The target is a bacterial RNase H type-1 domain-containing protein.

Target sequence: MNYSVFRHMEKIVIYSDGGSRGNPGPAALGVYIETLDKSYGEYLGEKTNNEAEYAAIVFGLKKIKSLIGKAKAKQAAVECRMDSELACKQLNHEYKIENEKLQPLFLEVWNLTLDFAHVKFVHVRRELNTVADACANQAMDRAAQRQGLF

Starting binder: MVERFDYDSQEDWRRFLEQFQEFVRAGDEEALRAAIEGVSARGSSNERLARRLLRLAIRRLRERR

Folding the sequences together gives this model.
């Protein structure tokens, strides 16, 4: 019984996008968990583009764990798709982490990967990341409305 | 034996992370603790990041007990 679970490891595909208006500037993240058909956006306040990209990955991994629970997370293979070549190469050990502001976020991603059976980071073209991008933009727009600019 | 890395070298950074992942996968707390001996808390930003990764891994292994 238990061995059949390992042969059918659940694969979860997630798209993440983070961006700011200015660098730094007002920032938001967007996440689309394709396998679960769940999407999210969150306003981040003042951040750089790269900080927002990492924040989106952190948010996505936490959300998957929250949605499926710890036991299922330990059995899951997650493919994190992003249009940030920098973040993808840093997480795949191809680039150093030069920016000290990214180091805490890099550490948090690493810590979260230990909660899953496997986590893979894949760079995708921007045109393939449109749902996550839309979620980030919607979060940004909602933050602007709360400032009374409508 | 404590391996020393040049944490400002991209090739050594890659080698460190590959070795680090192997120790974590194996649950080898002794190797992780030995690796900390080769890392300065007052080094470059990447050397400090390497130290933080090693400490995180040891903490996570202990939490599984």
């Amino acid at each position: 019984m238990n061995y059949s679970v390992f042969r059918h490891m659940e694969k979860i595909v997630i798209y993440s996008d983070g961006g700011s208006r200015g660098n730094p500037g007002p920032a938001a993240l967007g996440v689309y968990i394709e396998t679960l058909d769940k999407s999210y956006g969150e306003y981040l306040g003042e951040k750089t583009n790269n900080e927002a990209e990492y924040a989106a990955i952190v948010f996505g991994l936490k959300k998957i764990k929250s949605l499926i629970g710890k036991a299922k997370a330990k059995q899951a293979a997650v493919e994190c798709r992003m249009d940030s070549e920098l973040a993808c190469k840093q997480l795949n050990h191809e680039y150093k982490i030069e920016n000290e502001k990214l180091q805490p976020l890099f550490l948090e991603v690493w810590n979260l990967t230990l909660d899953f059976a496997h986590v893979k980071f894949v760079h995708v073209r921007r045109e393939l990341n449109t749902v996550a991008d839309a979620c980030a933009n919607q979060a940004m727009d909602r933050a602007a409305q709360r400032q009374g600019l409508f | 034996m404590v391996e020393r890395f040049d944490y400002d070298s991209q090739e050594d950074w890659r080698r460190f992370l590959e070795q680090f992942q192997e120790f974590v996968r194996a649950g080898d707390e002794e190797a992780l603790r030995a690796a900390i001996e080769g890392v300065s808390a007052r080094g470059s930003s990447n050397e400090r990041l390497a130290r933080r990764l090693l400490r995180l891994a040891i903490r996570r292994l202990r939490e599984r007990r």

All structures and binding effects here are computed estimates, which only experiments could confirm.

The first design changes the binder by L17->V and R59->V, and according to the prediction it binds worse than the parent, our starting sequence. In helix 1, V17 still rests against the target's H93, as the leucine does, but the binder's Q21 stops packing on that histidine. R59, in helix 3, only grazes target N111, and valine makes no lasting contact. Shorter, beta-branched side chains may suit these helices less well, though either change could be responsible.

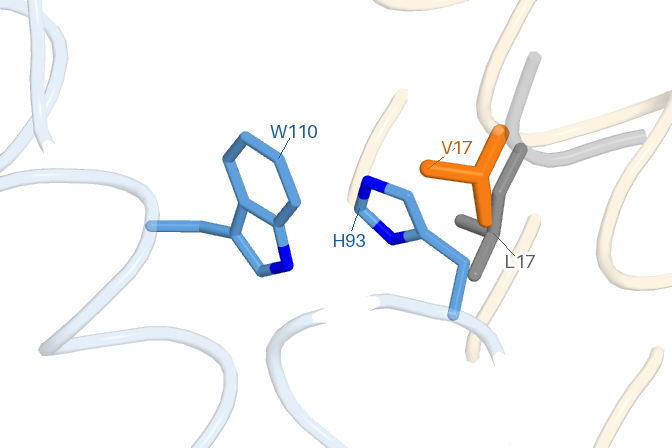
L17->V near target H93 and W110, with the old side chain gray, the new one orange and target residues blue. These views use one predicted model apiece and draw its polar contacts as dashes; only those that persist from model to model count as bonds in the text.

Next come W13->E and L49->E, and the binder is predicted to underperform the parent by a wide margin. No reliable complex emerges. In the parent, W13 of helix 1 lies against target K96, and L49 of helix 3 sits among target I97, Q103, F106 and L107. Burying a carboxylate in that largely hydrophobic patch should be costly, and losing the tryptophan may add to the damage.

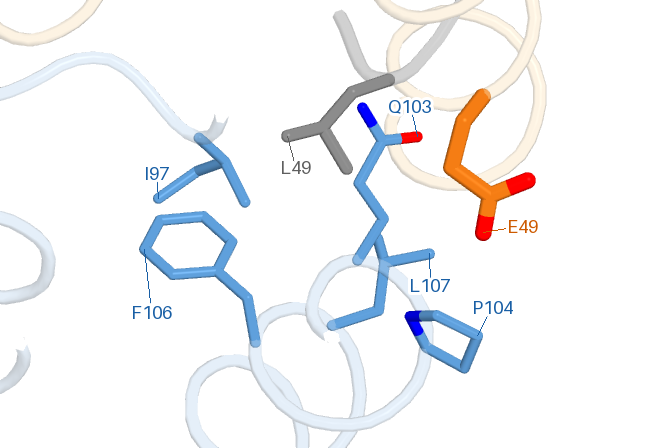
L49->E laid onto the parent's pose, with target I97, Q103, P104, F106 and L107.

The binder with F20->Y and R48->Y is expected to fall far short of the parent. F20, in helix 1, normally packs against the target's W110, while R48, in helix 3, forms a salt bridge with target E100. Tyrosine adds a polar hydroxyl at the first site and removes the charge at the second. Both could hurt, but the variant's placement is too uncertain to tell.

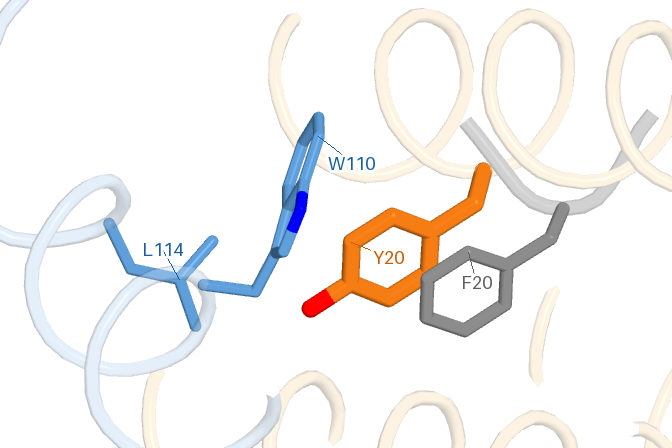
F20->Y beside target W110 and L114.

With S45->L and L53->K, both in helix 3, the prediction is for much weaker binding than the parent's. The small S45 fits against target E100 and hydrogen bonds through its backbone to Q103, while L53 covers target F106, L107 and W110. The variant finds no dependable binding position. I suspect that leucine crowds the first site and that lysine brings an unwelcome charge to the second.

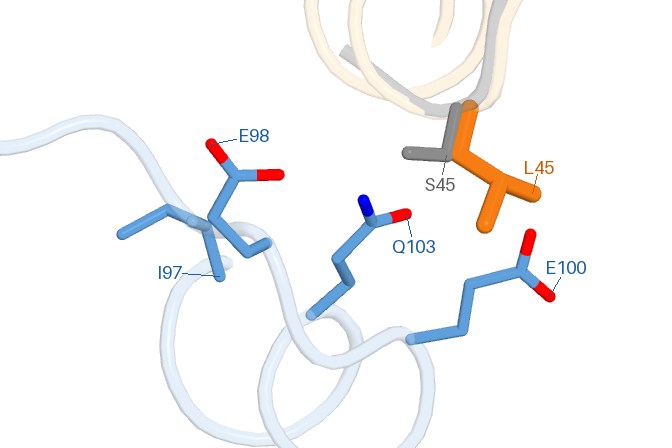
S45->L laid onto the parent's pose, with target I97, E98, E100 and Q103.

Changing N46->K and L49->Y gives a binder computed to perform far below the parent, again without a credible pose. N46, early in helix 3, packs on target K96, so a lysine here could bring like charges together. Tyrosine at 49 must fit a larger, rigid ring into the space leucine fills between target I97, F106 and L107. Either is a plausible cause.

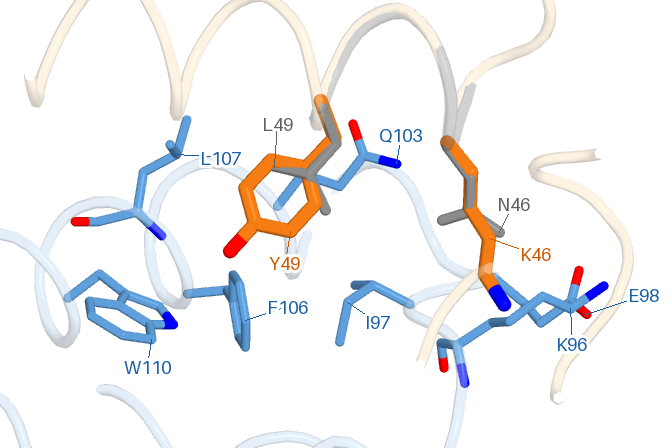
L49->Y and N46->K laid onto the parent's pose, with target K96, I97, F106, L107 and their neighbors.

The design with N46->G and R60->P is predicted to trail the parent badly, and its docking is unresolved. In the parent, R60, late in helix 3, hydrogen bonds to target N111, lies across L114 and makes a salt bridge with D115. Proline cannot replace that chemistry, and glycine leaves no side chain to meet target K96. Both also tend to destabilize helices, so the binder's fold may suffer.

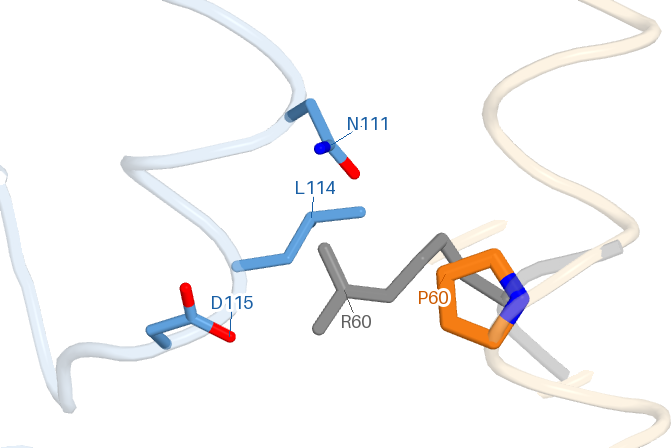
R60->P laid onto the parent's pose, with target N111, L114 and D115.

For R33->E with N46->T, the prediction is better binding than the parent's. Position 33, in helix 2, has no persistent contact with the target as either residue, and T46 packs on target K96 just as the asparagine does. The contacts therefore don't explain the gain, which could come from local fit or the shift in overall charge. Both changes are carried forward in the new parent.

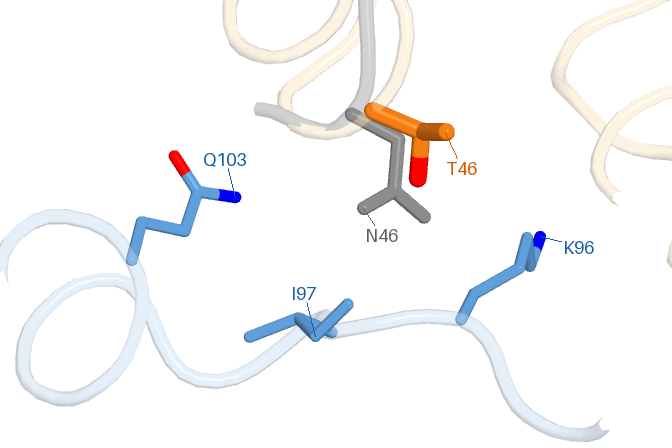
N46->T with target K96, I97 and Q103.

Making Q21->I and S45->E yields a binder predicted to perform much worse than this parent. In helix 1, position 21 gives up a hydrogen bond to target H93 and packs on W110 instead, while the binder's R14 settles against H93. E45 loses the serine's hydrogen bonds to target Q103 and puts a negative charge close to E100. That repulsion is the likeliest culprit, although the changes are not tested apart.

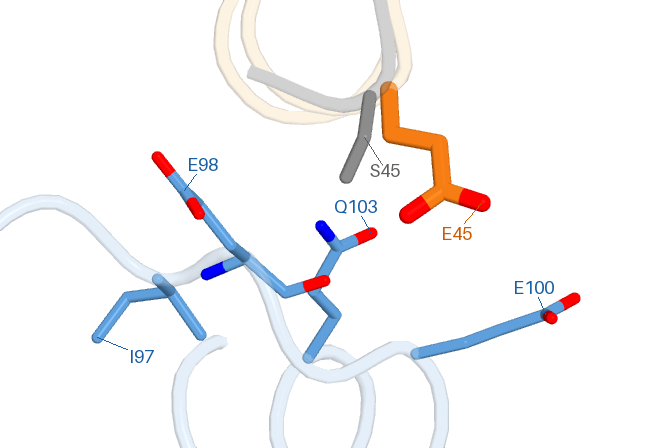
S45->E with target I97, E98, E100 and Q103.

The binder with V24->K and L56->G is expected to bind far more weakly than the parent. V24 from helix 1 and L56 from helix 3 both pack on the target's W110, and L56 also meets N111. No trustworthy pose is found for the variant. Presumably a charge on one side and a missing side chain on the other spoil the nonpolar surroundings of the tryptophan.

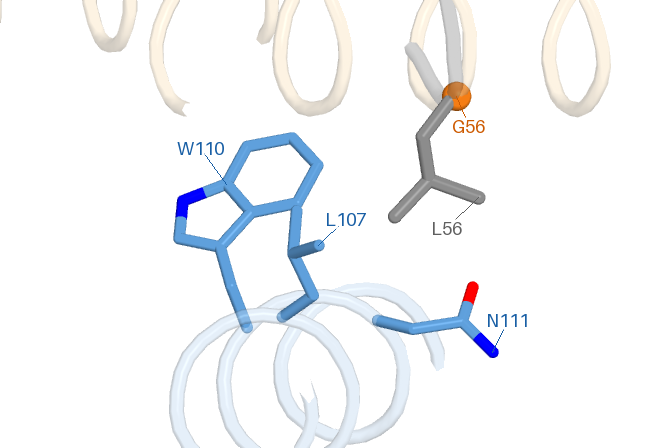
L56->G laid onto the parent's pose, with target L107, W110 and N111.

According to the prediction, Y7->F with T46->I binds far worse than the parent, with no well-defined complex. Y7, in the loop before helix 1, just brushes target K96, and T46 packs against it. Each change removes a hydroxyl, and isoleucine also adds bulk. The area around the lysine may prefer polar neighbors, but these modest contacts hardly account for so large a loss.

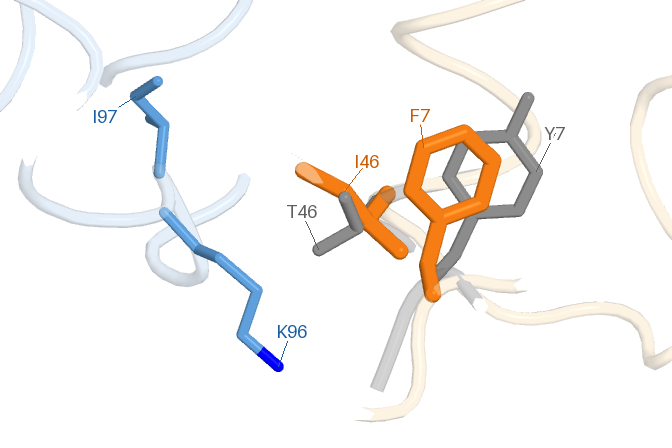
T46->I and Y7->F laid onto the parent's pose, with target K96 and I97.

Pairing F20->Y with V24->A gives a binder predicted to underperform the parent. Both positions lose their packing on target W110: Y20 only skims it, along with N111 and L114, and A24 meets L114 instead. The binder's W13 and L17 now reach target F106, and R14 reaches H93. However, L53 leaves F106, and the hydrogen bonds from Q21 to H93 and from the S45 backbone to Q103 disappear. The rearrangement seems to cost more than it returns.

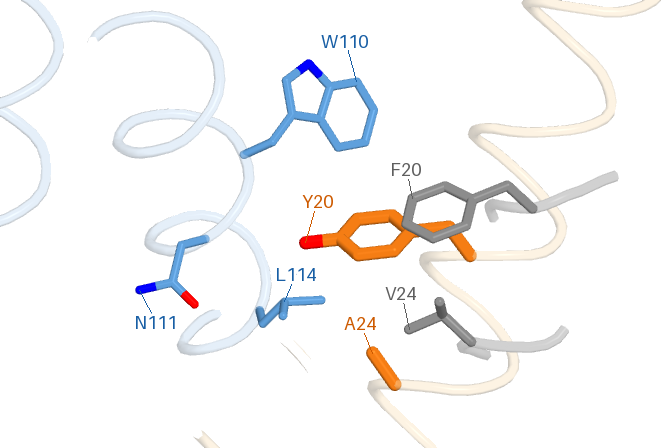
F20->Y and V24->A with target W110, N111 and L114.

The binder with Y7->E and R48->K is computed to lag far behind the parent and cannot be placed with any certainty. Y7 makes only a glancing contact with target K96, so its role may lie within the binder. Lysine at 48 keeps the positive charge, but may lack the reach and geometry of arginine's salt bridge to target E100. Neither explanation is isolated here.

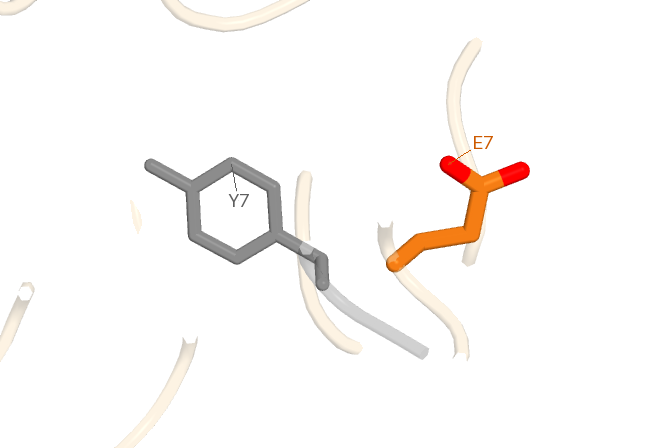
Y7->E, with no target residue close enough to be drawn.

With F20->W and S45->H, the prediction is again for much poorer binding than the parent's. Locally both look reasonable. W20 packs on target W110 and L114, while H45 keeps the backbone bond to Q103, packs on E98 and E100, and hydrogen bonds to the E98 backbone. Yet serine's side-chain bond to Q103 is gone, as are the bonds from binder Q21 to H93 and from R64 to the L114 backbone. The larger rings may keep the helices from seating well.

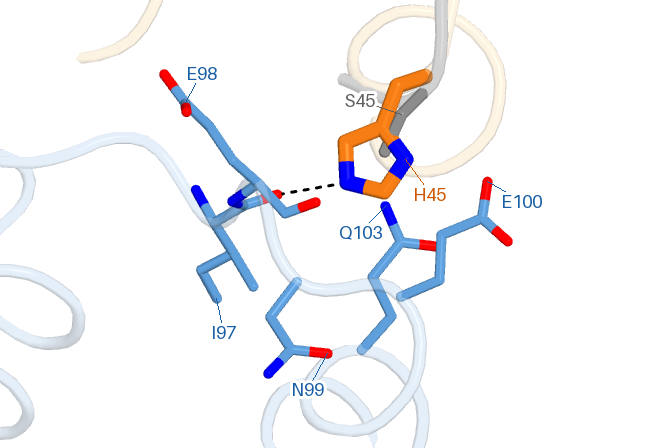
S45->H with target I97, E98, N99, E100 and Q103.

Changing L17->M and S45->A produces a binder predicted to outperform the parent by a large margin. M17 keeps the packing on target H93. A45 retains the backbone bond to Q103, gives up the hydroxyl bond and packs on E98 rather than E100. The binder's Q21 moves its hydrogen bond from H93 to W110, and R64 releases the L114 backbone. A small, helix-favoring alanine and a flexible methionine may allow a better fit, though I can't divide the credit. This becomes the parent.

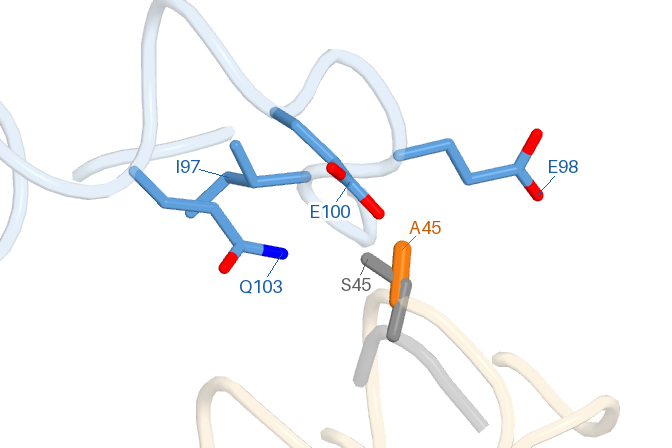
S45->A with target I97, E98, E100 and Q103.

The binder with F20->A and Q21->T is expected to outbind that parent. A20 scarcely reaches target W110, where phenylalanine packs, and T21 keeps the hydrogen bond to W110 while losing contact with H93. Meanwhile the binder's W13 and M17 gain packing on target F106, and M17 also reaches W110, although L53 comes off F106 and R60 no longer packs on N111. Trimming these side chains probably lets helix 1 settle onto the aromatic surface. Both changes are kept.

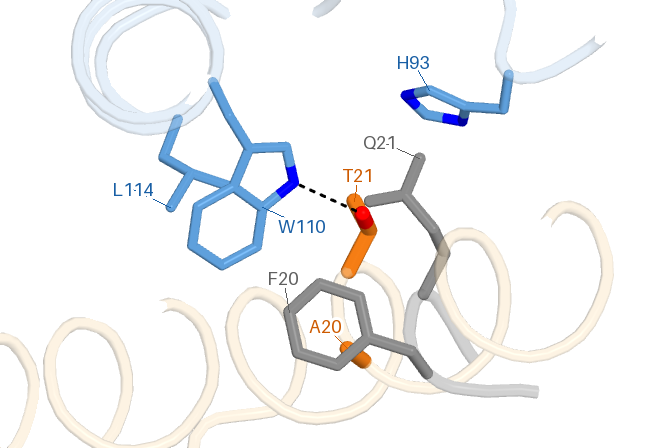
Q21->T and F20->A with target H93, W110 and L114.

For R14->A with L56->V, the prediction shows no real difference from the parent. Position 14, in helix 1, is marginal to target H93 with either side chain. V56 holds on to target N111 but loses W110, and the binder's Q10 gains a hydrogen bond to the E94 backbone. These small shifts may offset each other, and the parent stays.

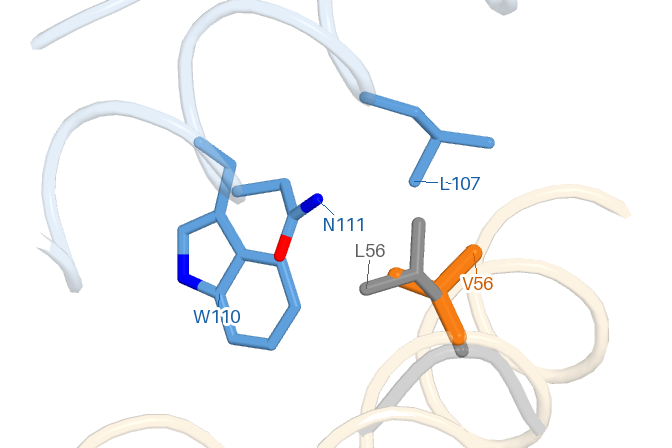
L56->V with target L107, W110 and N111.

The best design overall carries L17->M, F20->A, Q21->T, R33->E, S45->A and N46->T. Its interface is modelled with confidence, and it is predicted to bind far better than the start.

Final binder: MVERFDYDSQEDWRRFMEQATEFVRAGDEEALEAAIEGVSARGSATERLARRLLRLAIRRLRERR

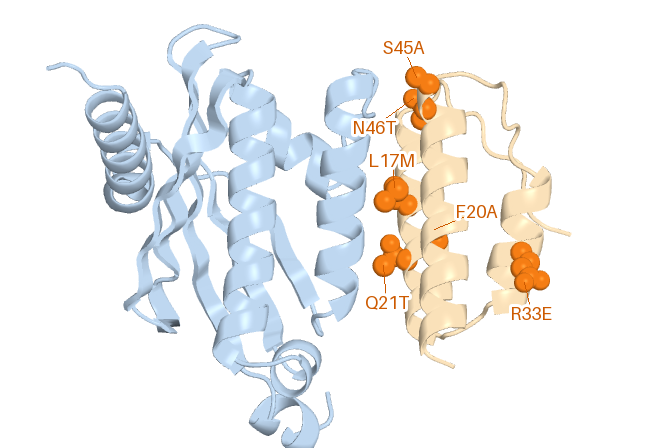
The final complex, with the target pale blue, the binder pale orange and the side chains that differ from the start as orange spheres.

The predictions favor a binder that covers the target's I97, F106, L107 and W110 with nonpolar side chains from two helices. Helix 3 supplies L49, L53, L56 and A57, and helix 1 supplies W13, M17 and V24, with T21 hydrogen bonding to W110. Small residues do well at binder positions 20 and 21 alongside M17, and valine appears tolerable at 56. Alanine at 45, whose backbone bonds to target Q103, and a compact polar threonine at 46 suit the other end of the patch.

Around this core, the favored design makes polar contacts. The binder's D8 and Q10 hydrogen bond to target K96, R52 to Q103, and R25 to the backbone of T113 and F116. Its R48 pairs with target E100, and R60 and R64 with D115, despite the nearby K74.

Since the changes all come in pairs, the warnings are inferences. The predictions argue against charges in the hydrophobic core, bulky or acidic residues at 45, larger rings at 20 or 49, glycine or proline in helix 3, and replacing Y7, R48 or R60. They seem to reward a close fit of the helices more than extra contacts from bigger side chains.